Side-chain substitutions in an antibody Fv modelled against aminoglycoside 6-adenylyltransferase

The surface of aminoglycoside 6-adenylyltransferase covered by this antibody Fv comprised an N-terminal helix, a neighbouring strand and the arginine-bearing loop that follows it. All structures and outcomes below were computed, and none was checked in the laboratory.

Target sequence: MRSEQEMLELIVHTAKDNDHIRAAMINGSRVNPNAQRDIFQDFDIIYFVTDIDSFTNDHTWIERFGEIMILQMPEAMGDPPATNDGHFAYLMQFMDGNRIDLTLFSLAKLSEF

Starting Fv: VH: EVQLVESGGGLVKPGGSLKLSCTASGFTFSNYEMSWVRQTPEKRLEWVAFIDPDGSDAYYPDTVKGRFTISRDNAENTLYLQMSSLKSEDTAIYYCARESNDAFDYWGLGTTLTVSS VL: DIQMTQSPSSLSASLGGRVTITCKASQDVFLYFAWYQHKPGKGPRLLIHYATLLHPGIPSRFSGSGSGRDYSFSISNLEPEDVATYYCLQSQTASSFGAGTKLELK

Modelled complex:
Amino acid sequence: MRSEQEMLELIVHTAKDNDHIRAAMINGSRVNPNAQRDIFQDFDIIYFVTDIDSFTNDHTWIERFGEIMILQMPEAMGDPPATNDGHFAYLMQFMDGNRIDLTLFSLAKLSEF
Amino acid sequence: EVQLVESGGGLVKPGGSLKLSCTASGFTFSNYEMSWVRQTPEKRLEWVAFIDPDGSDAYYPDTVKGRFTISRDNAENTLYLQMSSLKSEDTAIYYCARESNDAFDYWGLGTTLTVSS
Amino acid sequence: DIQMTQSPSSLSASLGGRVTITCKASQDVFLYFAWYQHKPGKGPRLLIHYATLLHPGIPSRFSGSGSGRDYSFSISNLEPEDVATYYCLQSQTASSFGAGTKLELK
Repeated sequence: MRSEQEMLELIVHTAKDNDHIRAAMINGSRVNPNAQRDIFQDFDIIYFVTDIDSFTNDHTWIERFGEIMILQMPEAMGDPPATNDGHFAYLMQFMDGNRIDLTLFSLAKLSEF
Repeated sequence: EVQLVESGGGLVKPGGSLKLSCTASGFTFSNYEMSWVRQTPEKRLEWVAFIDPDGSDAYYPDTVKGRFTISRDNAENTLYLQMSSLKSEDTAIYYCARESNDAFDYWGLGTTLTVSS
Repeated sequence: DIQMTQSPSSLSASLGGRVTITCKASQDVFLYFAWYQHKPGKGPRLLIHYATLLHPGIPSRFSGSGSGRDYSFSISNLEPEDVATYYCLQSQTASSFGAGTKLELK
């Protein structure tokens, strides 16, 4: 099982390495600011991107986050699939027990955020 | 928009007490950890108090522990800092700050406390 | 307690230029690191968190880098609104700030 720090480094480096990702949030709570950081198995992240389609036209880019056991893409699961809503989610459960809930959020919609 | 508005600053003699308030708007106040951060006359920023979203747990650095009490009223969207046994080194601008993403993501404009003879 | 050594304490640069500010922590803070802009009469503004990630709405001419104990912050293509004092923050444990860097334009 990858550690919290290994997962956080992966999430942060992914954003830094991609010019389409212009900002990010990694949601979570700190219960005691005097304590060292807790282990956290689930990551809830937002990447603020210049163009959602550059990611969603080929979903294989998410494989960099690890070996996926279960993948859900709520916006792609409808019939017809949702389009151009300004957001797209990858809900990923990995073989090692970690989980990432990633939302892509369009910068064009940032004023509505 | 997220807004935080501090009030209650003033001039207090050493050993005195003062209570600060911070009114929050533009977000669901009860969902967020909140902190007080102060800026000294030397322009240093110092964290001084933290409270969890429901107000059940609070934490302080050693410099103010036992003298400062953070509290919140989620029904009134208001954060408080009760300060007692004030010292001259407590002179500062006090900011209300929202915690998110392991940082202080939104701050108020501050309210000034001066502790002087 | 984690001590933060921020340098320089002040600097002056030209419009359109580039500046770099550094912070060194007394122990590893990994990715629990942020940069703030502070202007008189306003509250501090979060620019960068997790060492390198822009907060939503912050222009990409602001950037951060570093790991472990050594962190850098840069502003490219300086604009008049960038005149401010800049602070680093560690949030690994008992959050603490650097002493600040006052930026002026020539």

Residues are numbered sequentially along each chain. Binder residues are marked HC (heavy chain) or LC (light chain), and unmarked residues belong to the target. Initially, the LC covered the helix around Leu8 and Val12, both chains met the strand at Ala24 to Ile26, and both reached the loop spanning Arg30 to Arg37. Each variant was built from, and compared with, the best design so far, called the current lead.

1. HC F50L with LC F30Y/L53I ranked far worse than the starting design. HC Phe50 had rested on Val31 and Pro33, LC Phe30 on Gln5, and LC Leu53 on Val12 and Ala24. The variant had no reliable binding mode, so no single substitution could be blamed.

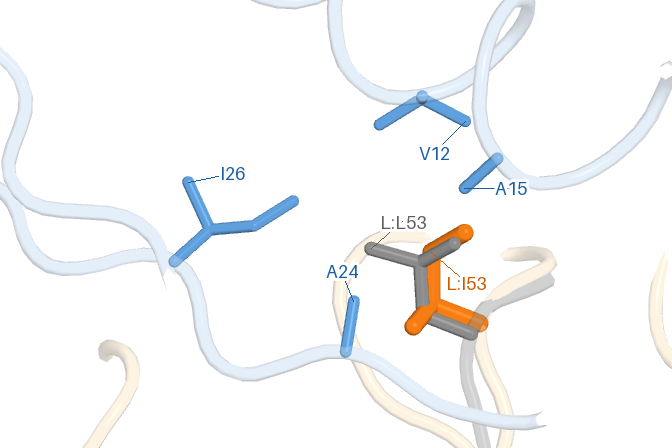
LC L53I near Val12, Ala24 and Ile26, with the old side chain gray, the new one orange and target residues blue. The close-ups each come from a single predicted structure, whose polar contacts are dashed; the text goes by what most predictions agree on, which may be fewer bonds.

2. LC A94V greatly underperformed in silico. LC Ala94 had formed a main-chain hydrogen bond with Pro33, but the variant could not be placed with confidence. Valine can make the same bond, so this contact did not explain the result.

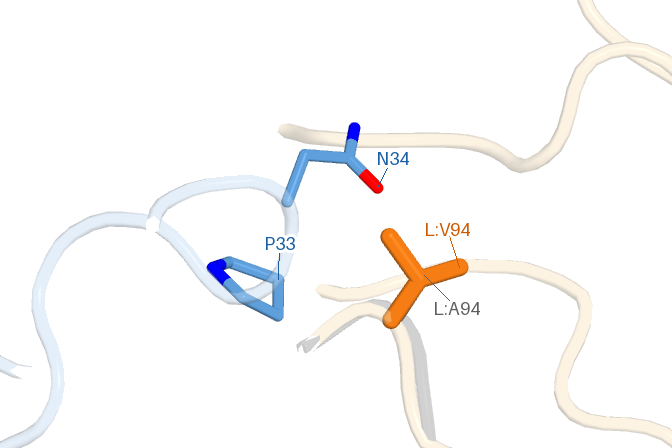
LC A94V, overlaid on the earlier pose, beside Pro33 and Asn34.

3. LC S91T left the ranking essentially unchanged and was not retained. A backbone hydrogen bond to Arg30 gave way to one to Arg37, and the threonine, with its extra methyl group, packed against Val31. The exchange appeared roughly even.

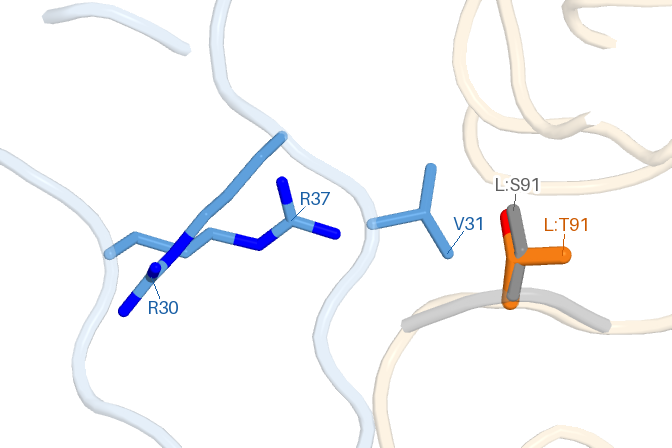
LC S91T with Arg30, Val31 and Arg37.

4. HC D102N with LC T52E ranked better and became the current lead. HC Asp102 had formed a salt bridge with Arg37, whereas the neutral asparagine only grazed Arg30 and Val31. LC Glu52 lay against Lys16 as the threonine had, and LC Leu53 gained Ile26. A carboxylate near Lys16 may have helped, although neither substitution was tested alone. The salt bridge was evidently dispensable.

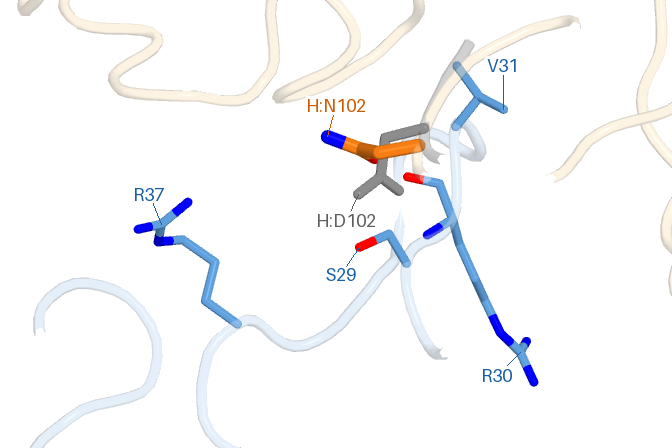
HC D102N among Ser29, Arg30, Val31 and Arg37.

5. With HC D52Q/E99L/N101M, the modelled interface deteriorated and the Fv adopted a different pose. HC Asn101 had packed on Met25 and hydrogen-bonded to the Ile26 backbone; the methionine instead lay against Gly86, Phe105, Leu110 and Phe113. HC residue 99 moved from Val31 to Thr83, while HC residue 52 had no stable contact in either design. Losing a polar anchor on the strand may have favored the relocation.

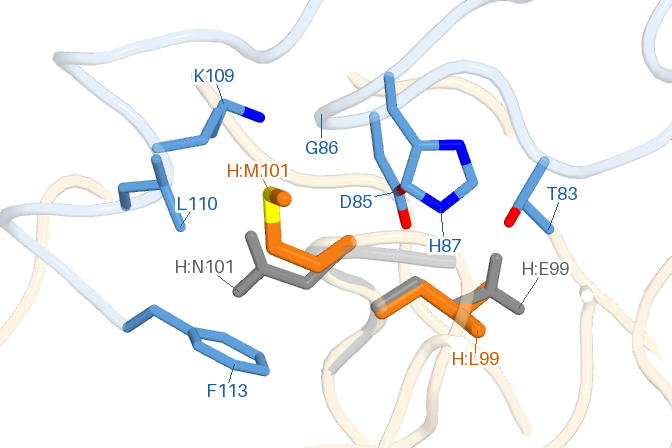
HC N101M and E99L near Thr83, Asp85, Leu110 and Phe113, with the earlier binder overlaid on the new pose.

6. LC A94V, now made in the current lead, ranked about the same and was not kept. Where the alanine had only brushed Pro33, the valine formed a main-chain hydrogen bond with it and packed on Asn34. HC Asn101 and HC Asn102 gained backbone bonds to Gly28, but LC Leu31 lost Val12. The contrast with variant 2 suggested that the effect depended on the surrounding sequence.

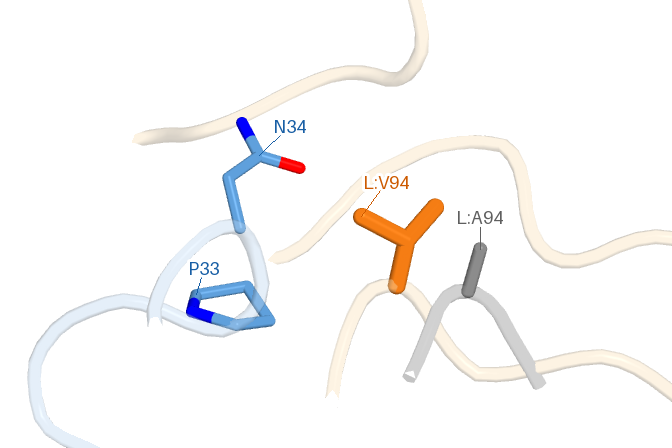
LC A94V next to Pro33 and Asn34.

7. HC F50A/S100L with LC S91P underperformed in silico. HC Leu100 reached Met25 and LC Pro91 made a backbone hydrogen bond to Arg30, where both serines had made only marginal contact. However, removing the HC Phe50 ring gave up packing on Asn32, which HC Tyr59 also lost. LC Leu31 left Val12, and LC Tyr32 stopped packing on Arg37. These losses apparently outweighed the gains.

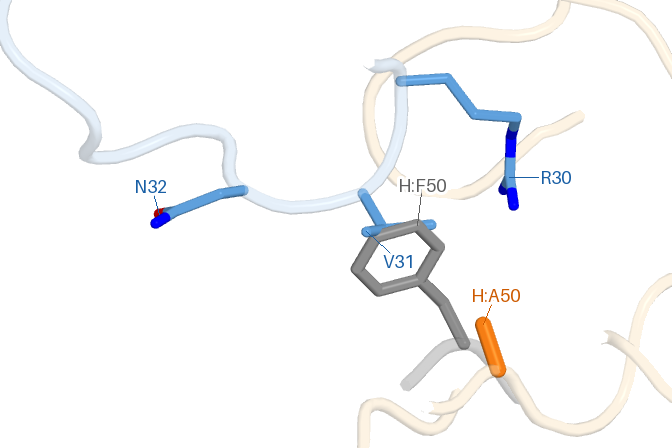
HC F50A with Arg30, Val31 and Asn32.

8. HC N102H with LC L54E was expected to reduce affinity sharply. The histidine packed against Gly28, Arg30 and Arg37, more fully than the asparagine had. LC Glu54 kept the main-chain bond to Ala24 but lost the leucine's packing on Ala23, and LC Leu31 lost Val12. A charge may have been ill suited to the small nonpolar Ala23, though the histidine could also have contributed.

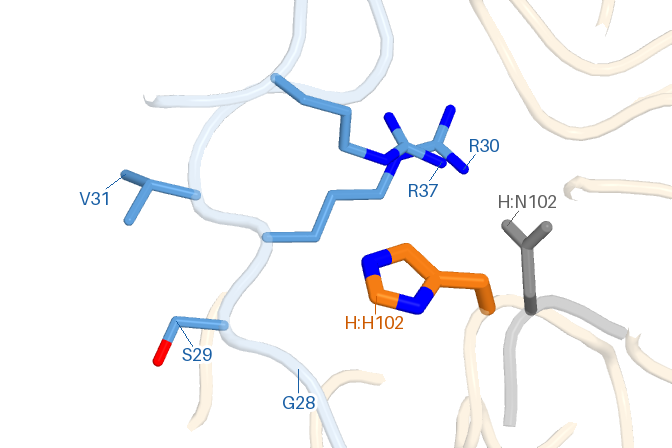
HC N102H beside Gly28, Arg30 and Arg37.

9. LC L53I ranked worse. The leucine had bridged helix and strand through Val12, Ala24 and Ile26. Isoleucine kept Val12 and Ala24 but traded Ile26 for Lys16, and LC Tyr32 lost its packing on Arg37. Because these side chains are isomers, branching nearer the backbone probably gave a poorer fit.

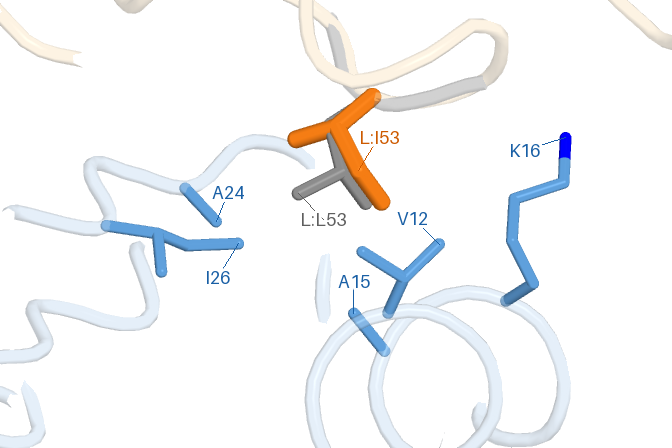
LC L53I amid Val12, Lys16, Ala24 and Ile26.

10. HC F50I with LC Y32F/L53I caused the modelled interface to deteriorate greatly. Lacking a hydroxyl, LC Phe32 lost the tyrosine's hydrogen bonds to Glu4 and Arg37 and packed only on Leu8. HC Ile50 gave up Asn32 and scarcely reached Pro33, LC Ile53 again missed Ile26, and HC Asn101 lost Met25. The drop exceeded that for LC L53I alone, implicating one or both of the other substitutions.

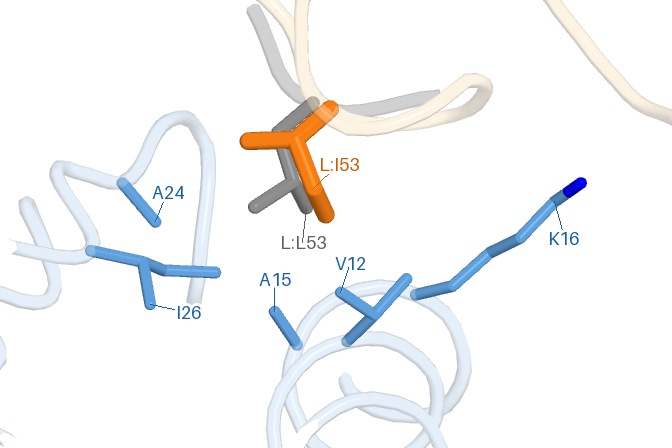
LC L53I with Val12, Ala15, Ala24 and Ile26.

11. HC E99Y underperformed the current lead in silico. The glutamate had packed on Val31, whereas the tyrosine lay on Pro33. That exchange explained little, but removing a negative charge near an arginine-bearing loop may have been costly.

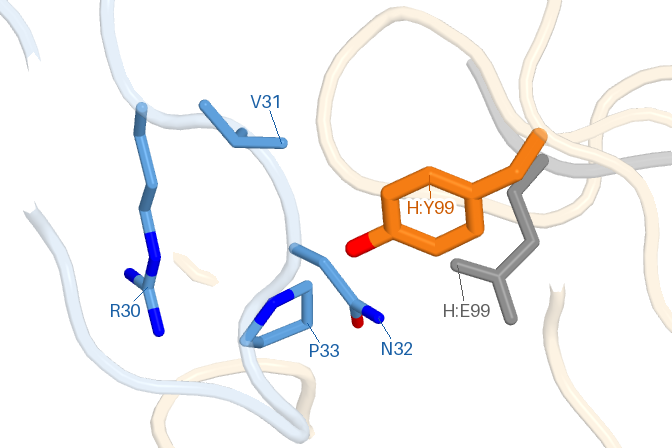
HC E99Y along the loop from Arg30 to Pro33.

12. LC L31R/S91P/S95P ranked far worse. LC Leu31 had covered Leu8, Glu9 and Val12, while LC Ser91 had lightly touched Arg30 and LC Ser95 had no lasting contact. No dependable pose emerged. Arginine may have suited the nonpolar helix face poorly despite the nearby Glu9, or the prolines may have distorted CDR-L3.

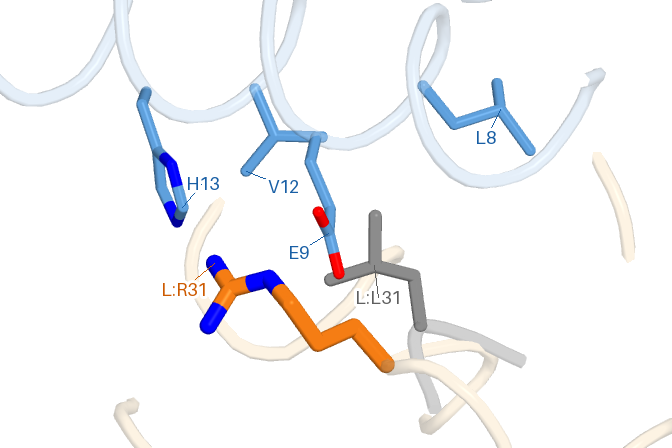
LC L31R, overlaid on the earlier pose, facing Leu8, Glu9, Val12 and His13.

13. HC N101S/A103K with LC Y32P was expected to reduce affinity greatly. HC Asn101 had engaged Met25 and Ile26, LC Tyr32 had engaged Glu4, Leu8 and Arg37, and HC Ala103 had no stable partner. The variant's placement was uncertain, plausibly because side chains holding both strand and helix were replaced at once.

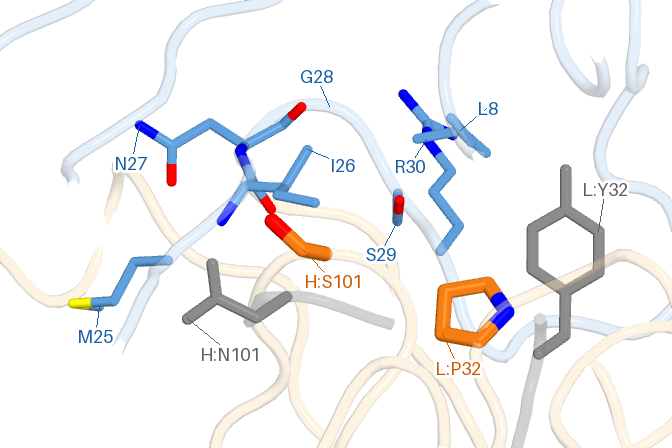
LC Y32P and HC N101S, overlaid on the earlier pose, near Leu8, Met25 and Ile26.

14. HC S100G with LC L54W/A94V outperformed the current lead in silico and replaced it. The tryptophan preserved the Ala23 packing and the main-chain bond to Ala24, and its larger ring also reached Arg22. LC Val94 engaged Pro33 and Asn34 as in variant 6, while HC residue 100 shifted its faint contact from Asn27 to Gly28. HC Phe50 gained Arg30, and LC Leu31 lost Val12. Since the valine alone had been neutral, the tryptophan or glycine was the likelier source of the gain.

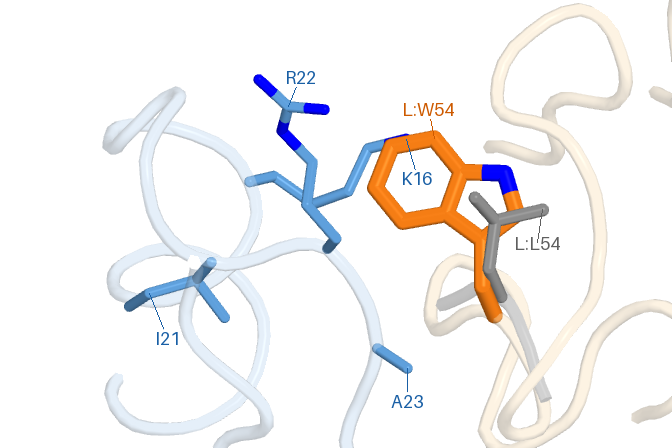
LC L54W with Lys16, Ile21, Arg22 and Ala23.

15. HC E99Y/F104W with LC Y32L ranked worse. In the current lead, HC Glu99 formed a salt bridge with Arg30, which the tyrosine exchanged for packing on Val31. LC Leu32 kept Arg37 but lost Glu4 and Leu8, and HC Trp104 lacked even the phenylalanine's glancing contact with Arg30. HC Phe50 also left Arg30, and hydrogen bonds from HC Asn102 and LC Ser91 to Arg37 disappeared. A looser hold on both loop and helix probably accounted for the decline.

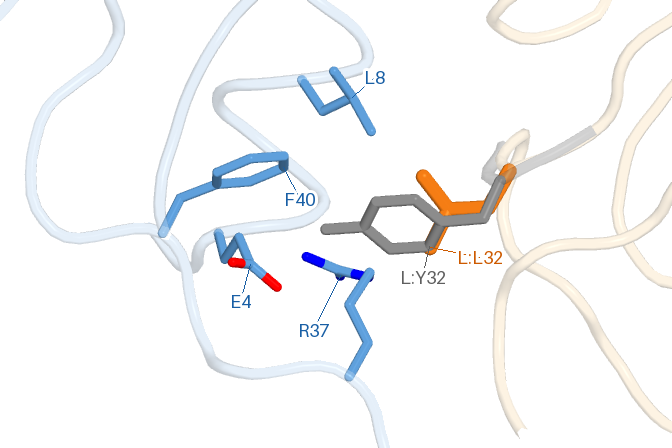
LC Y32L with Glu4, Leu8, Arg37 and Phe40.

16. With the framework substitution LC H49L, the modelled interface improved, giving a new lead. The histidine had hydrogen-bonded to the Ala24 backbone and packed on Met25, whereas the leucine only skimmed the strand. The pose shifted: LC Leu31 and LC Tyr50 gained Val12, and HC Asn101 gained a backbone bond to Asn27. HC Trp47 lost Pro33, and HC Asn102 and LC Tyr32 lost Arg37. The benefit seemed to be indirect, arising from better seating on the helix and strand.

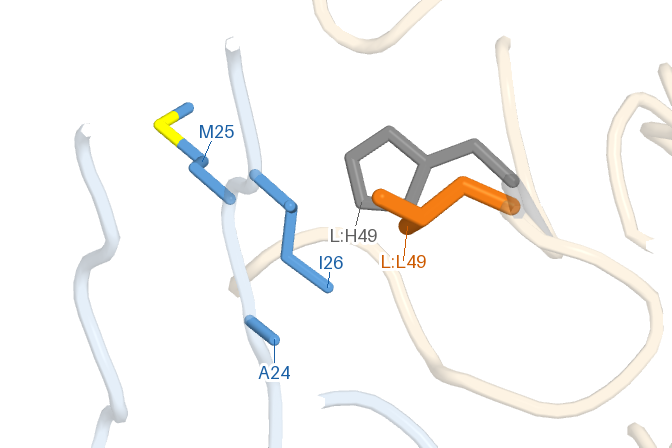
LC H49L alongside Ala24, Met25 and Ile26.

17. LC W54L, a reversion, was expected to reduce affinity. Both residues packed on Ala23 and bonded to the Ala24 main chain, so the differences lay elsewhere. HC Asp52 lost a salt bridge with Arg30, HC Asn101 lost Asn27, and LC Leu53 traded Ala15 for Ala24, although HC Tyr59 gained Pro33. This isolated comparison favored tryptophan, whose bulk perhaps steadied the whole pose.

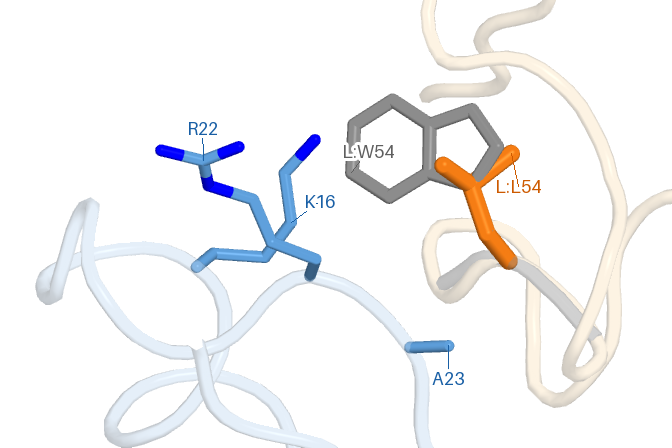
LC W54L beside Lys16, Arg22 and Ala23.

18. LC L53K ranked far worse. The leucine had nestled against Val12, Ala15 and Lys16, and the variant yielded no trustworthy pose. Lysine would probably have placed a positive charge in a largely nonpolar site next to Lys16.

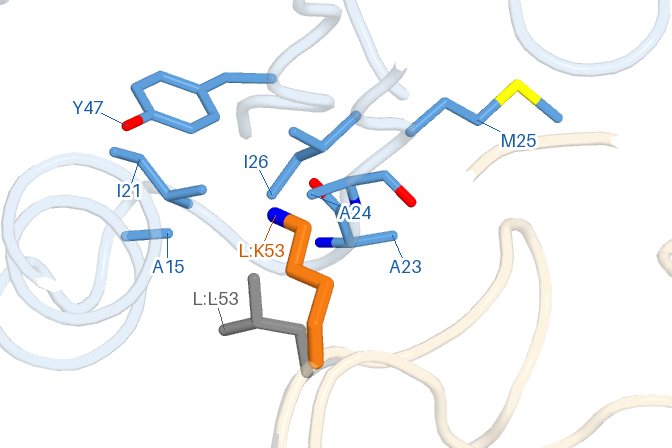
LC L53K, overlaid on the earlier pose, near Ala15, Ile21, Ala24 and Ile26.

Variant 16 was the best design overall. It carried HC S100G/D102N and LC H49L/T52E/L54W/A94V, ranked far better than the starting Fv, and had a confidently predicted interface.

Final Fv: VH: EVQLVESGGGLVKPGGSLKLSCTASGFTFSNYEMSWVRQTPEKRLEWVAFIDPDGSDAYYPDTVKGRFTISRDNAENTLYLQMSSLKSEDTAIYYCAREGNNAFDYWGLGTTLTVSS VL: DIQMTQSPSSLSASLGGRVTITCKASQDVFLYFAWYQHKPGKGPRLLILYAELWHPGIPSRFSGSGSGRDYSFSISNLEPEDVATYYCLQSQTVSSFGAGTKLELK

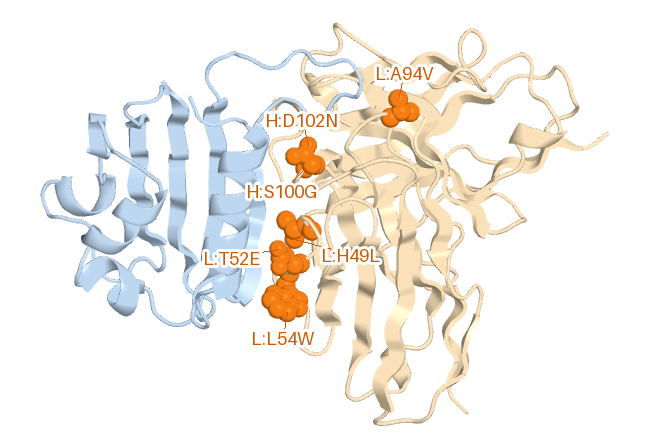
The final complex, with the target pale blue, the binder pale orange and side chains that differ from the start as orange spheres.

On the helix, the predictions favored nonpolar cover for Leu8, Val12 and Ala15, supplied by LC Leu31, LC Tyr50 and especially LC Leu53, where both isoleucine and lysine ranked lower. Polar groups suited the margins, with LC Tyr32 bonding to Glu4 and LC Glu52 lying against Lys16. On the strand, the predictions favored hydrogen bonds to the target backbone from HC Asn101, LC Tyr50 and the main chain of LC residue 54. A large aromatic side chain was preferred at that last position, and leucine over histidine at LC residue 49.

At the loop, the favored design had aromatic HC Phe50 and HC Tyr59 against Asn32, an acidic partner for Arg30 in HC Asp52, and glutamate rather than tyrosine at HC residue 99; it needed no salt bridge to Arg37. The predictions argued against a charge at LC residue 53. Less certainly, because these were only tested in combination, they also disfavored charges at LC residues 31 and 54 and replacement of HC Phe50, HC Asn101 or LC Tyr32.